User: The target is Protein yippee-like: MKNSVTFKKDSYWQARGKYSRRLNIRCKKCNHLICTYQKDGPGNLRRLYFDRIFSSKSLVDLQDKNLKKVSDLRCSNCKEILGIPYIYVKEKRKAFRLFQDAIIKKVIKISHFG

The starting nanobody is: QVQLVETGGGLVQAGGSLRLSCAASGRTDDILVMAWFRQAPGTEREFVALIDITLETDYADSVKGRFVISRDNDKNMAYLQMNSLKSEDTAIYYCGAALNFRRKYGRKPKEYNYWGQGTQVTVSS

The predicted pose of the binder on its target:
């Protein structure tokens, strides 16, 4: 099996037009890299779905946790609050609702994925 | 097409220190995790430490408190500072890189896409 960096392709990906971008998400206060993320569809980044997080290891592991055991999203470097956990009711997905003014996002080009 | 080159191995007395370096080249923007594994003769390749692109780390119990992994994303380098070395630390040390994040712990060799050729560390009494 190929070990290439590829997008997760499931019903959520399909529902958003089979179009995704890889994002780096940084703390606005201290510029620390918080996570790498698969954004499905062209819309604004309002939510970080747990099932779309590529890094950090601790954030990826949240997919398997009960939401009641998930703390607020905070910068691992400066502890600034970046978002709060909740269920996106329409798809019953665990996510962080982001505080938009607390983060910086940058699209990472995917042209080198085979 | 990622190449990994380890340096810094050698002979050191018990209680001493060494610093290993792993230089990544090629298509390095995709490296999510860098790790050190080691293998002594007659044993399986053993997890030592990992560091992801956000600088979060994990360590094998046998090295925790003695070894420190670090990473410079701008230079595509990973480092392993090995302190308080013991004879059981003697092994060939391999740098590994993973491009695709796994939900599992990252401690299994099969989870890594690229490997260096290794550097020998020998700890004498």
């Amino acid at each position: 099996m190929k070990n290439s960096v590829t997008f997760k392709k499931d019903s959520y990906w399909q529902a958003r037009g089979k179009y995704s971008r890889r994002l780096n998400i940084r703390c606005k206060k201290c510029n620390h890299l918080i996570c790498t993320y698969q954004k499905d569809g062209p819309g604004n980044l309002r939510r970080l779905y747990f099932d779309r997080i590529f890094s950090s290891k601790s954030l990826v592991d949240l997919q398997d946790k009960n939401l009641k055991k998930v703390s607020d999203l905070r910068c691992s470097n400066c502890k600034e609050i970046l978002g709060i956990p909740y269920i996106y009711v329409k798809e019953k997905r665990k996510a962080f609702r982001l505080f938009q003014d607390a983060i910086i996002k940058k699209v990472i080009k995917i042209s080198h994925f085979g | 097409q990622v190449q990994l080159v380890e340096t810094g191995g050698g002979l050191v007395q018990a209680g001493g220190s060494l610093r290993l370096s792993c230089a990544a080249s090629g298509r390095t923007d995709d490296i999510l995790v860098m790790a050190w594994f080691r293998q002594a003769p007659g044993t399986e390749r053993e997890f030592v430490a990992l560091i992801d692109i956000t600088l979060e780390t994990d360590y094998a119990d046998s090295v925790k408190g003695r070894f420190v992994i670090s990473r410079d994303n701008d230079k595509n380098m990973a480092y392993l500072q090995m302190n308080s070395l013991k004879s059981e630390d003697t092994a060939i040390y391999y740098c590994g890189a993973a491009l695709n994040f796994r939900r599992k712990y990252g401690r299994k060799p099969k989870e890594y896409n690229y490997w260096g050729q290794g550097t020998q560390v020998t700890v004498s009494s």

Where do they meet?

Expert: Mainly around the target's Leu33 and a loop running through Ser55 and Ser56 into a helix, Lys57 to Asp64. Numbering is sequential along each chain, without an antibody scheme. All structures and outcomes here are model predictions, untested by experiment.

User: The first round puts isoleucine in place of Arg27 (CDR1) and aspartate in place of Glu56 (CDR2). How does binding change?

Expert: Predicted binding is greatly impaired, so the starting design remains the incumbent, or best so far. Arg27 rests against the target's His112, and Glu56 hydrogen-bonds to its Ser56 and Ser58. Shorter aspartate may not reach them, but the variant has no reliable pose and either substitution could be responsible.

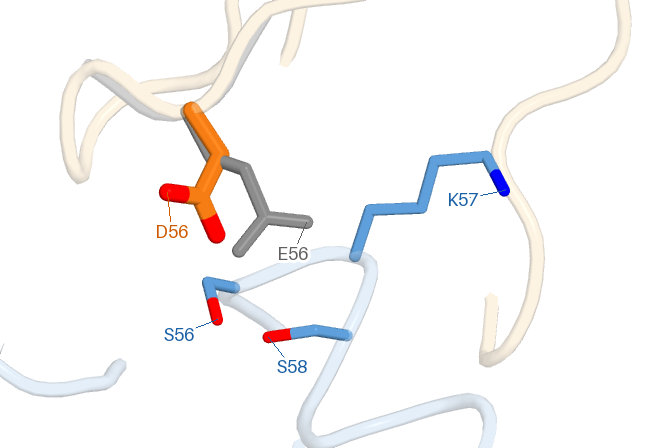
Aspartate in place of Glu56, overlaid on the earlier pose near the target's Ser56 and Ser58, with the old side chain gray, the new orange and target residues blue. In every panel, a dashed line is a polar contact in that particular model; the text follows the consensus of the predictions, so the two can differ.

User: With threonine in place of Arg27 and tyrosine in place of Phe101 (CDR3), does it hold on more tightly?

Expert: Seemingly not; its predicted grip loosens. Phe101 lies against the target's Lys57 and Val60, where an added hydroxyl might fit poorly, and Arg27 is replaced again. Without a dependable pose, the cause stays open.

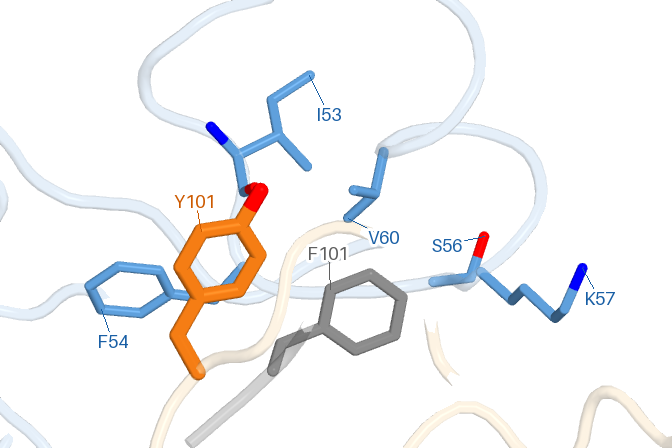
Tyrosine in place of Phe101, overlaid near the target's Lys57 and Val60.

User: Is asparagine in place of Ile53 (CDR2) an upgrade or a downgrade?

Expert: A large predicted upgrade, and the new incumbent. Asparagine keeps isoleucine's packing on the target's Leu33 and adds hydrogen bonds to its Thr36 and Ser55. The amide probably satisfies hydroxyls that a hydrocarbon cannot. The binder's Leu32 also settles against Thr36, although its Thr54 gives up some contact.

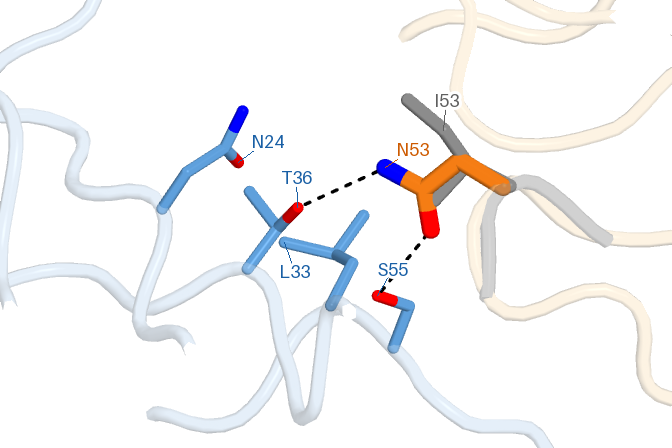
Asparagine in place of Ile53, with the target's Leu33, Thr36 and Ser55.

User: Does glycine in place of Asn100 (CDR3) retain, exceed or fall short of the incumbent's binding?

Expert: It roughly retains it in the prediction, and is not kept. Asn100 hydrogen-bonds to the target's Ser4 and Thr6, whereas glycine only grazes Ser4 and Phe54. Those bonds appear dispensable.

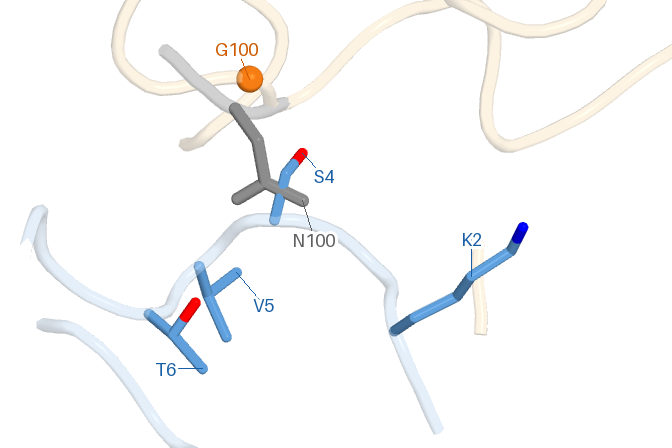
Glycine in place of Asn100, with the target's Ser4 and Thr6.

User: Is isoleucine in place of Asp52 (CDR2), with asparagine in place of Tyr105 (CDR3), an improvement?

Expert: No, a big predicted step backward. Asp52 hydrogen-bonds to the backbone of the target's Lys57, which isoleucine's side chain cannot do. Tyr105 covers the target's Ser55 to Lys57 and Val60. No credible pose emerges to separate these losses.

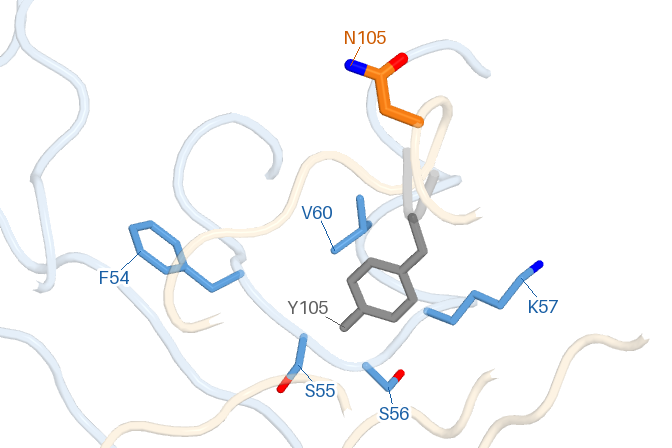
Asparagine in place of Tyr105, overlaid near the target's Ser55, Lys57 and Val60.

User: Would asparagine in place of Thr54 (CDR2) cost it grip?

Expert: Yes, its predicted grip loosens sharply, leaving no trustworthy pose. Thr54 nestles against the target's Leu33 and Ser56, a spot that may not accommodate the longer amide.

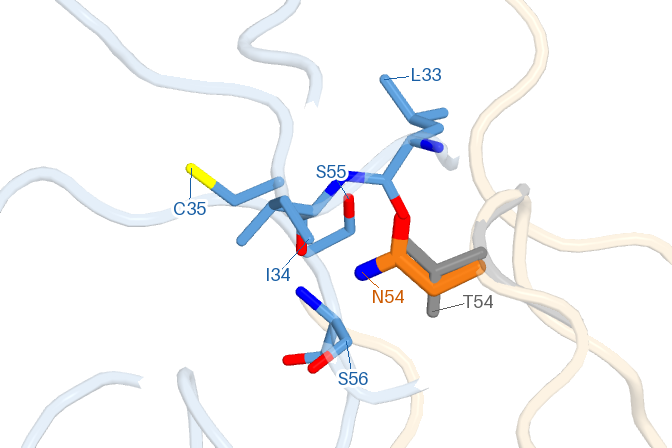
Asparagine in place of Thr54, overlaid near the target's Leu33 and Ser56.

User: What comes of threonine in place of Asn53 and tyrosine in place of Asp58, both in CDR2?

Expert: Greatly impaired binding is predicted, with the pose unresolved. Threonine may be too short to bridge the target's Thr36 and Ser55, while tyrosine removes a negative charge beside its Lys57. Either could matter.

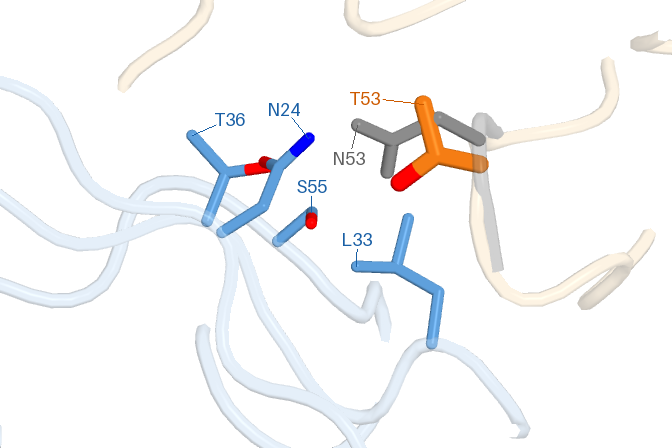
Threonine in place of Asn53, overlaid near the target's Thr36 and Ser55.

User: Take phenylalanine in place of Asp30 (CDR1), threonine in place of Asn53, asparagine in place of Thr54 and arginine in place of Tyr114 (CDR3). Is the hold tighter?

Expert: Seemingly not; the modelled hold is far looser, with no convincing pose. Asp30 contacts the target's Val5 and Arg22, and Tyr114 its Asn3. Asparagine at binder position 54 is harmful alone, so the others cannot be judged.

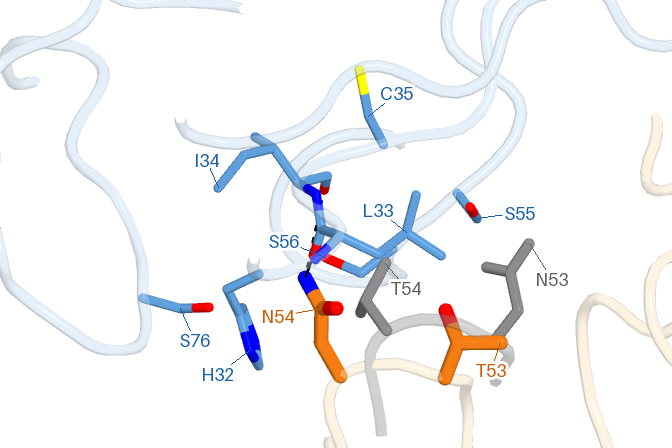
Asparagine in place of Thr54 and threonine in place of Asn53, with the target's Leu33, Ser55 and Ser56.

User: Upgrade or downgrade: serine in place of Arg27, arginine in place of Asn53, tyrosine in place of Phe101 and phenylalanine in place of Tyr112 (CDR3)?

Expert: A steep predicted downgrade, its placement uncertain. In the incumbent, Arg27 bonds to the target's Lys109 and Ser111, Phe101 lies against its Ile53 and Phe54, and Tyr112 hardly reaches it. Bulky arginine plausibly disrupts the bonds Asn53 makes, but nothing isolates that.

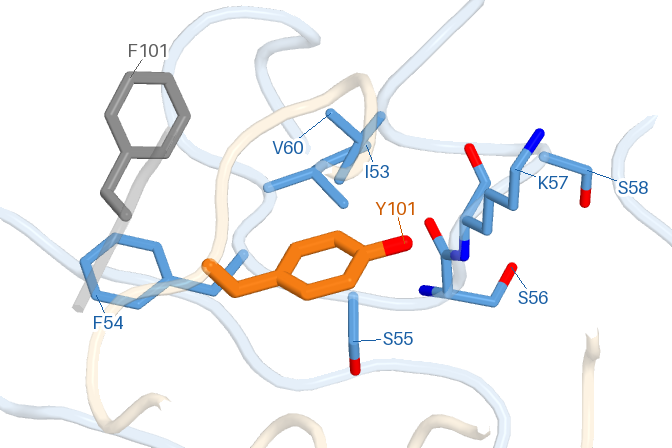
Tyrosine in place of Phe101, overlaid near the target's Ile53 and Phe54.

User: How does aspartate in place of Tyr105 compare with the incumbent?

Expert: It about matches it in predicted binding, and is not adopted. Tyrosine's packing and its bond to the backbone of the target's Phe54 vanish, with no lasting replacement. The ring seems optional, which shifts suspicion for the fifth round toward losing Asp52.

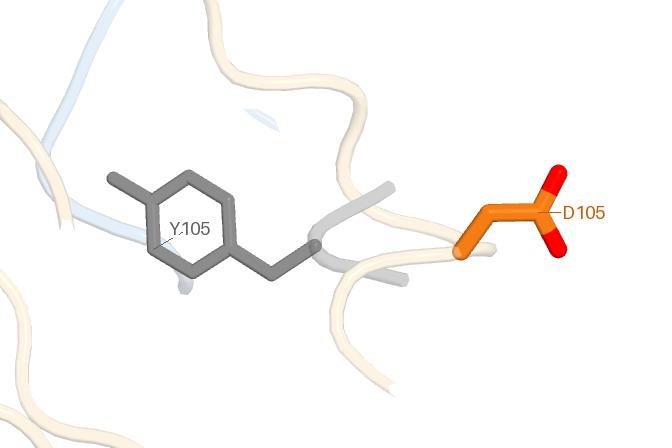
Aspartate in place of Tyr105, the old binder overlaid on the new pose, with no target residue near enough to draw.

User: Do asparagine in place of Asp30, leucine in place of Glu56, tryptophan in place of Tyr112 and asparagine in place of Tyr114 improve things?

Expert: No, a predicted step backward. Leucine touches the target's Ser58 but cannot reproduce glutamate's hydrogen bonds. Asn30 loses the bond to the target's Arg22, Asn114 merely brushes its Asn3, and Trp112 finds no steady partner. The lost polar contacts may share the blame.

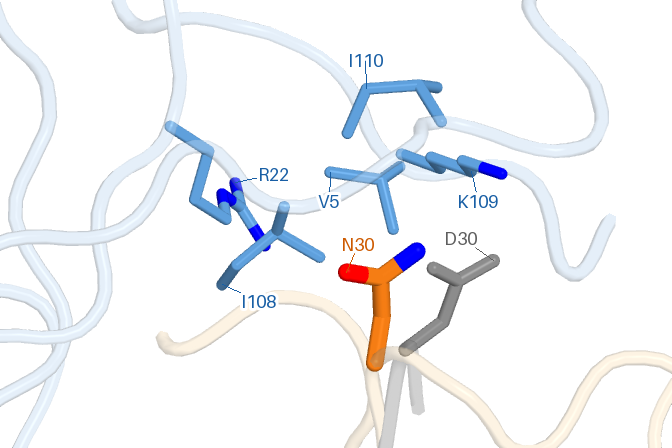
Asparagine in place of Asp30, with the target's Val5 and Arg22.

User: Would valine in place of Thr54 loosen its grip?

Expert: Yes, greatly, by prediction. Valine still sits against the target's Leu33 and Ser56, though the binder's Glu56 and Tyr105 lose some packing. The contacts hardly explain so large a drop. With asparagine also faring badly, the position may need both threonine's shape and its hydroxyl.

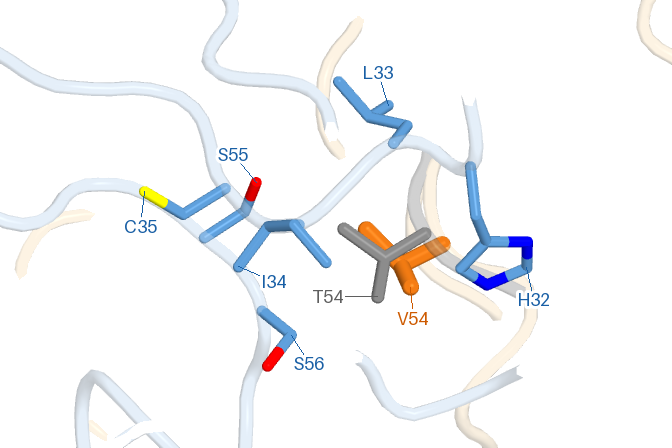
Valine in place of Thr54, with the target's Leu33 and Ser56.

User: What is the effect of tyrosine in place of Glu56 and histidine in place of Asn100?

Expert: Predicted binding is severely impaired, and no pose is dependable. Tyrosine removes the carboxylate that engages the target's serines. Position 100 tolerates glycine, though histidine might crowd the target's Ser4 and Thr6.

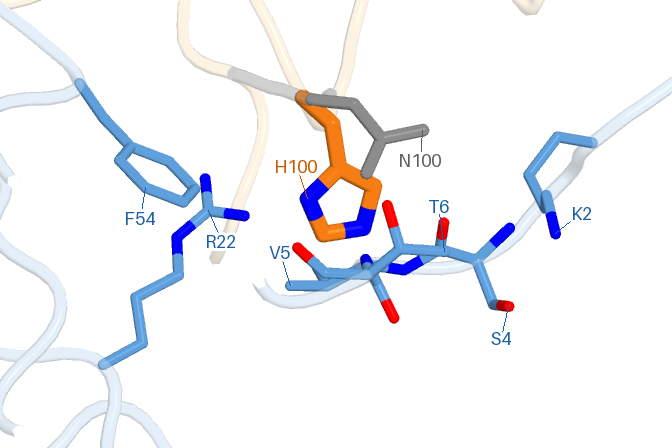
Histidine in place of Asn100, overlaid near the target's Ser4 and Thr6.

User: With serine in place of Phe101 and aspartate in place of Asn113 (CDR3), is the hold tighter?

Expert: Seemingly yes; predicted binding improves, and this becomes the incumbent. Serine trades the ring's broad packing for a hydrogen bond to the backbone of the target's Phe54, still touching that residue. Position 113 swaps a bond to the target's Lys2 for packing on Asn3. The credit belongs to the pair.

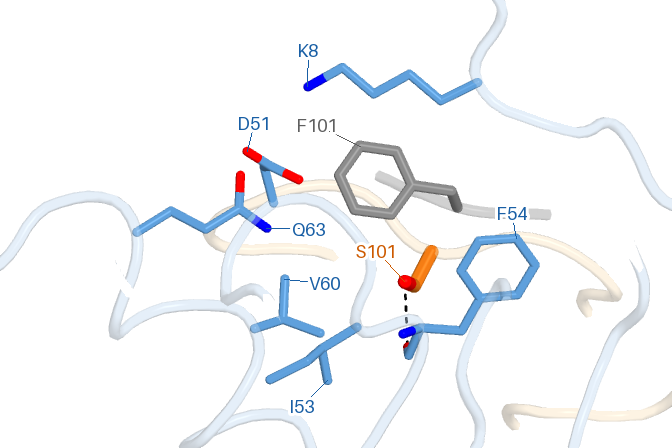
Serine in place of Phe101, with the target's Ile53, Phe54 and Gln63.

User: Is glycine in place of Leu55 (CDR2) an upgrade or a downgrade?

Expert: Neither; a predicted sideways move, not carried forward. Leucine only skims the target's His32, so there is probably little to lose when glycine drops that contact.

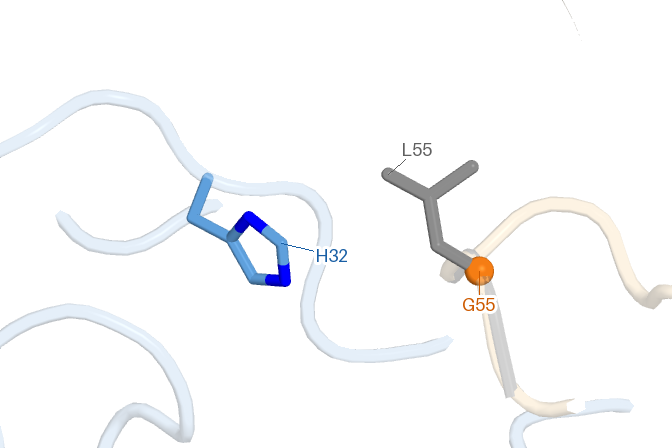
Glycine in place of Leu55, with the target's His32.

User: In CDR3, how do isoleucine in place of Leu99, glycine in place of Lys104, tryptophan in place of Tyr105 and aspartate in place of Glu111 compare with the incumbent?

Expert: Together they exceed its predicted binding, and all are kept. Ile99 extends packing from the target's Ser4 to Asn3 and Val5, keeping a backbone bond to Arg22. Trp105 still covers the target's Lys57 and Val60 but loses a hydrogen bond, as does Gly104 at its Asp61. Position 111 stays out of contact. Isoleucine's wider packing may help, but is not tested alone.

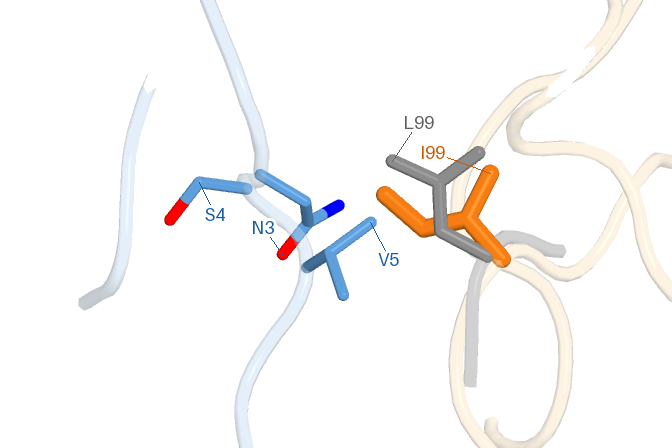
Isoleucine in place of Leu99, with the target's Asn3, Ser4 and Val5.

User: Is histidine in place of Arg103 (CDR3) an improvement?

Expert: No, predicted binding is roughly equal, so arginine stays. Its hydrogen bond to the target's Gln63 and salt bridge with Asp64 both disappear. Perhaps solvent exposure makes them worth little.

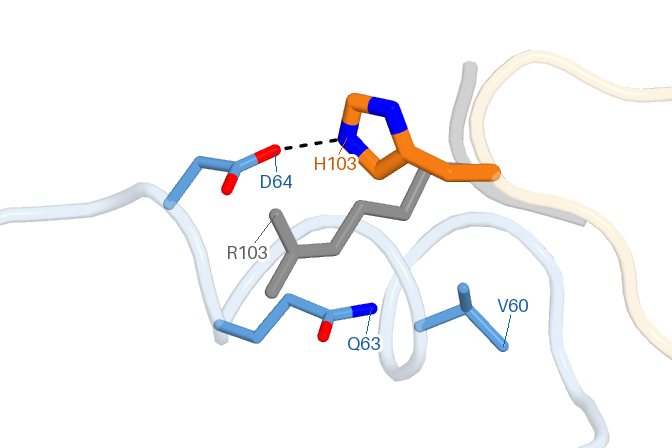
Histidine in place of Arg103, with the target's Gln63 and Asp64.

User: Would tyrosine in place of Arg27 and aspartate in place of Gly104 cost it grip?

Expert: Yes, its predicted grip loosens. Tyrosine packs on the target's Ser111 and His112, where arginine makes only glancing contact, but the binder's Asp58 and Asp113 lose their contacts. Asp104 has no steady partner and might be repelled by the target's Asp61.

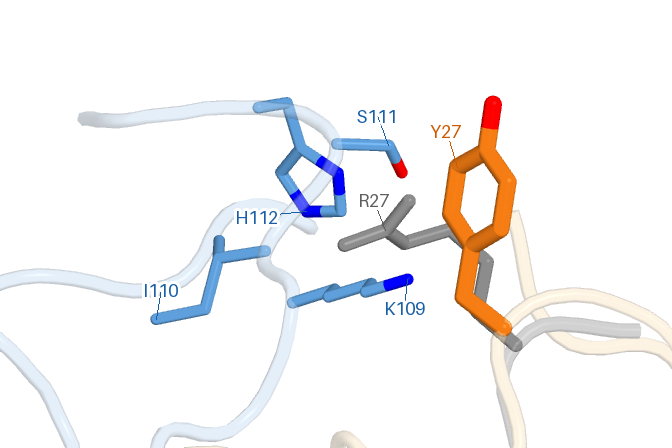
Tyrosine in place of Arg27, with the target's Ser111 and His112.

User: Which design comes out best?

Expert: The one carrying Asn53, Ile99, Ser101, Gly104, Trp105, Asp111 and Asp113. It is predicted to bind far better than the start, with a confidently modelled interface: QVQLVETGGGLVQAGGSLRLSCAASGRTDDILVMAWFRQAPGTEREFVALIDNTLETDYADSVKGRFVISRDNDKNMAYLQMNSLKSEDTAIYYCGAAINSRRGWGRKPKDYDYWGQGTQVTVSS

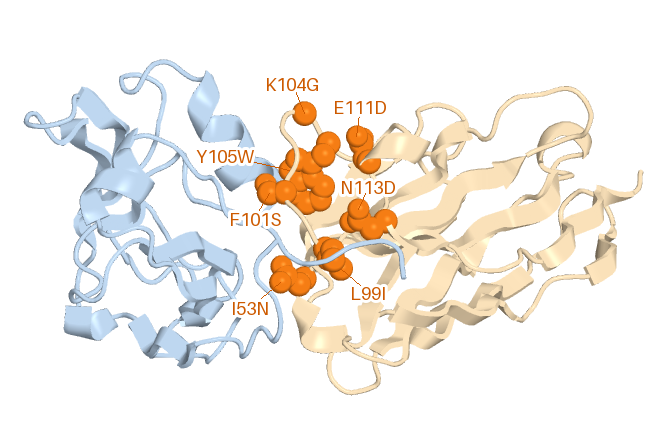
The final complex, target pale blue and binder pale orange, with side chains changed from the start as orange spheres.

User: What does this target want from a binder?

Expert: The predictions favor a closely fitted, polar CDR2: Asn53 bridging the target's Thr36 and Ser55, and Thr54 against its Leu33 and Ser56. Acidic Asp52 and Glu56, bonding to the start of the target's helix, also look worth keeping, though they are only changed in combinations.

In CDR3 they favor, as parts of groups, a small polar residue at 101 by the target's Phe54 and a branched hydrophobic one at 99 along its Asn3 to Val5. Binder positions 55, 100, 103 and 105 each tolerate losing contacts.

They argue most clearly against valine or asparagine at binder position 54. Every variant that gives up Asn53 or replaces Glu56 or Arg27 also fares worse, though always alongside other substitutions.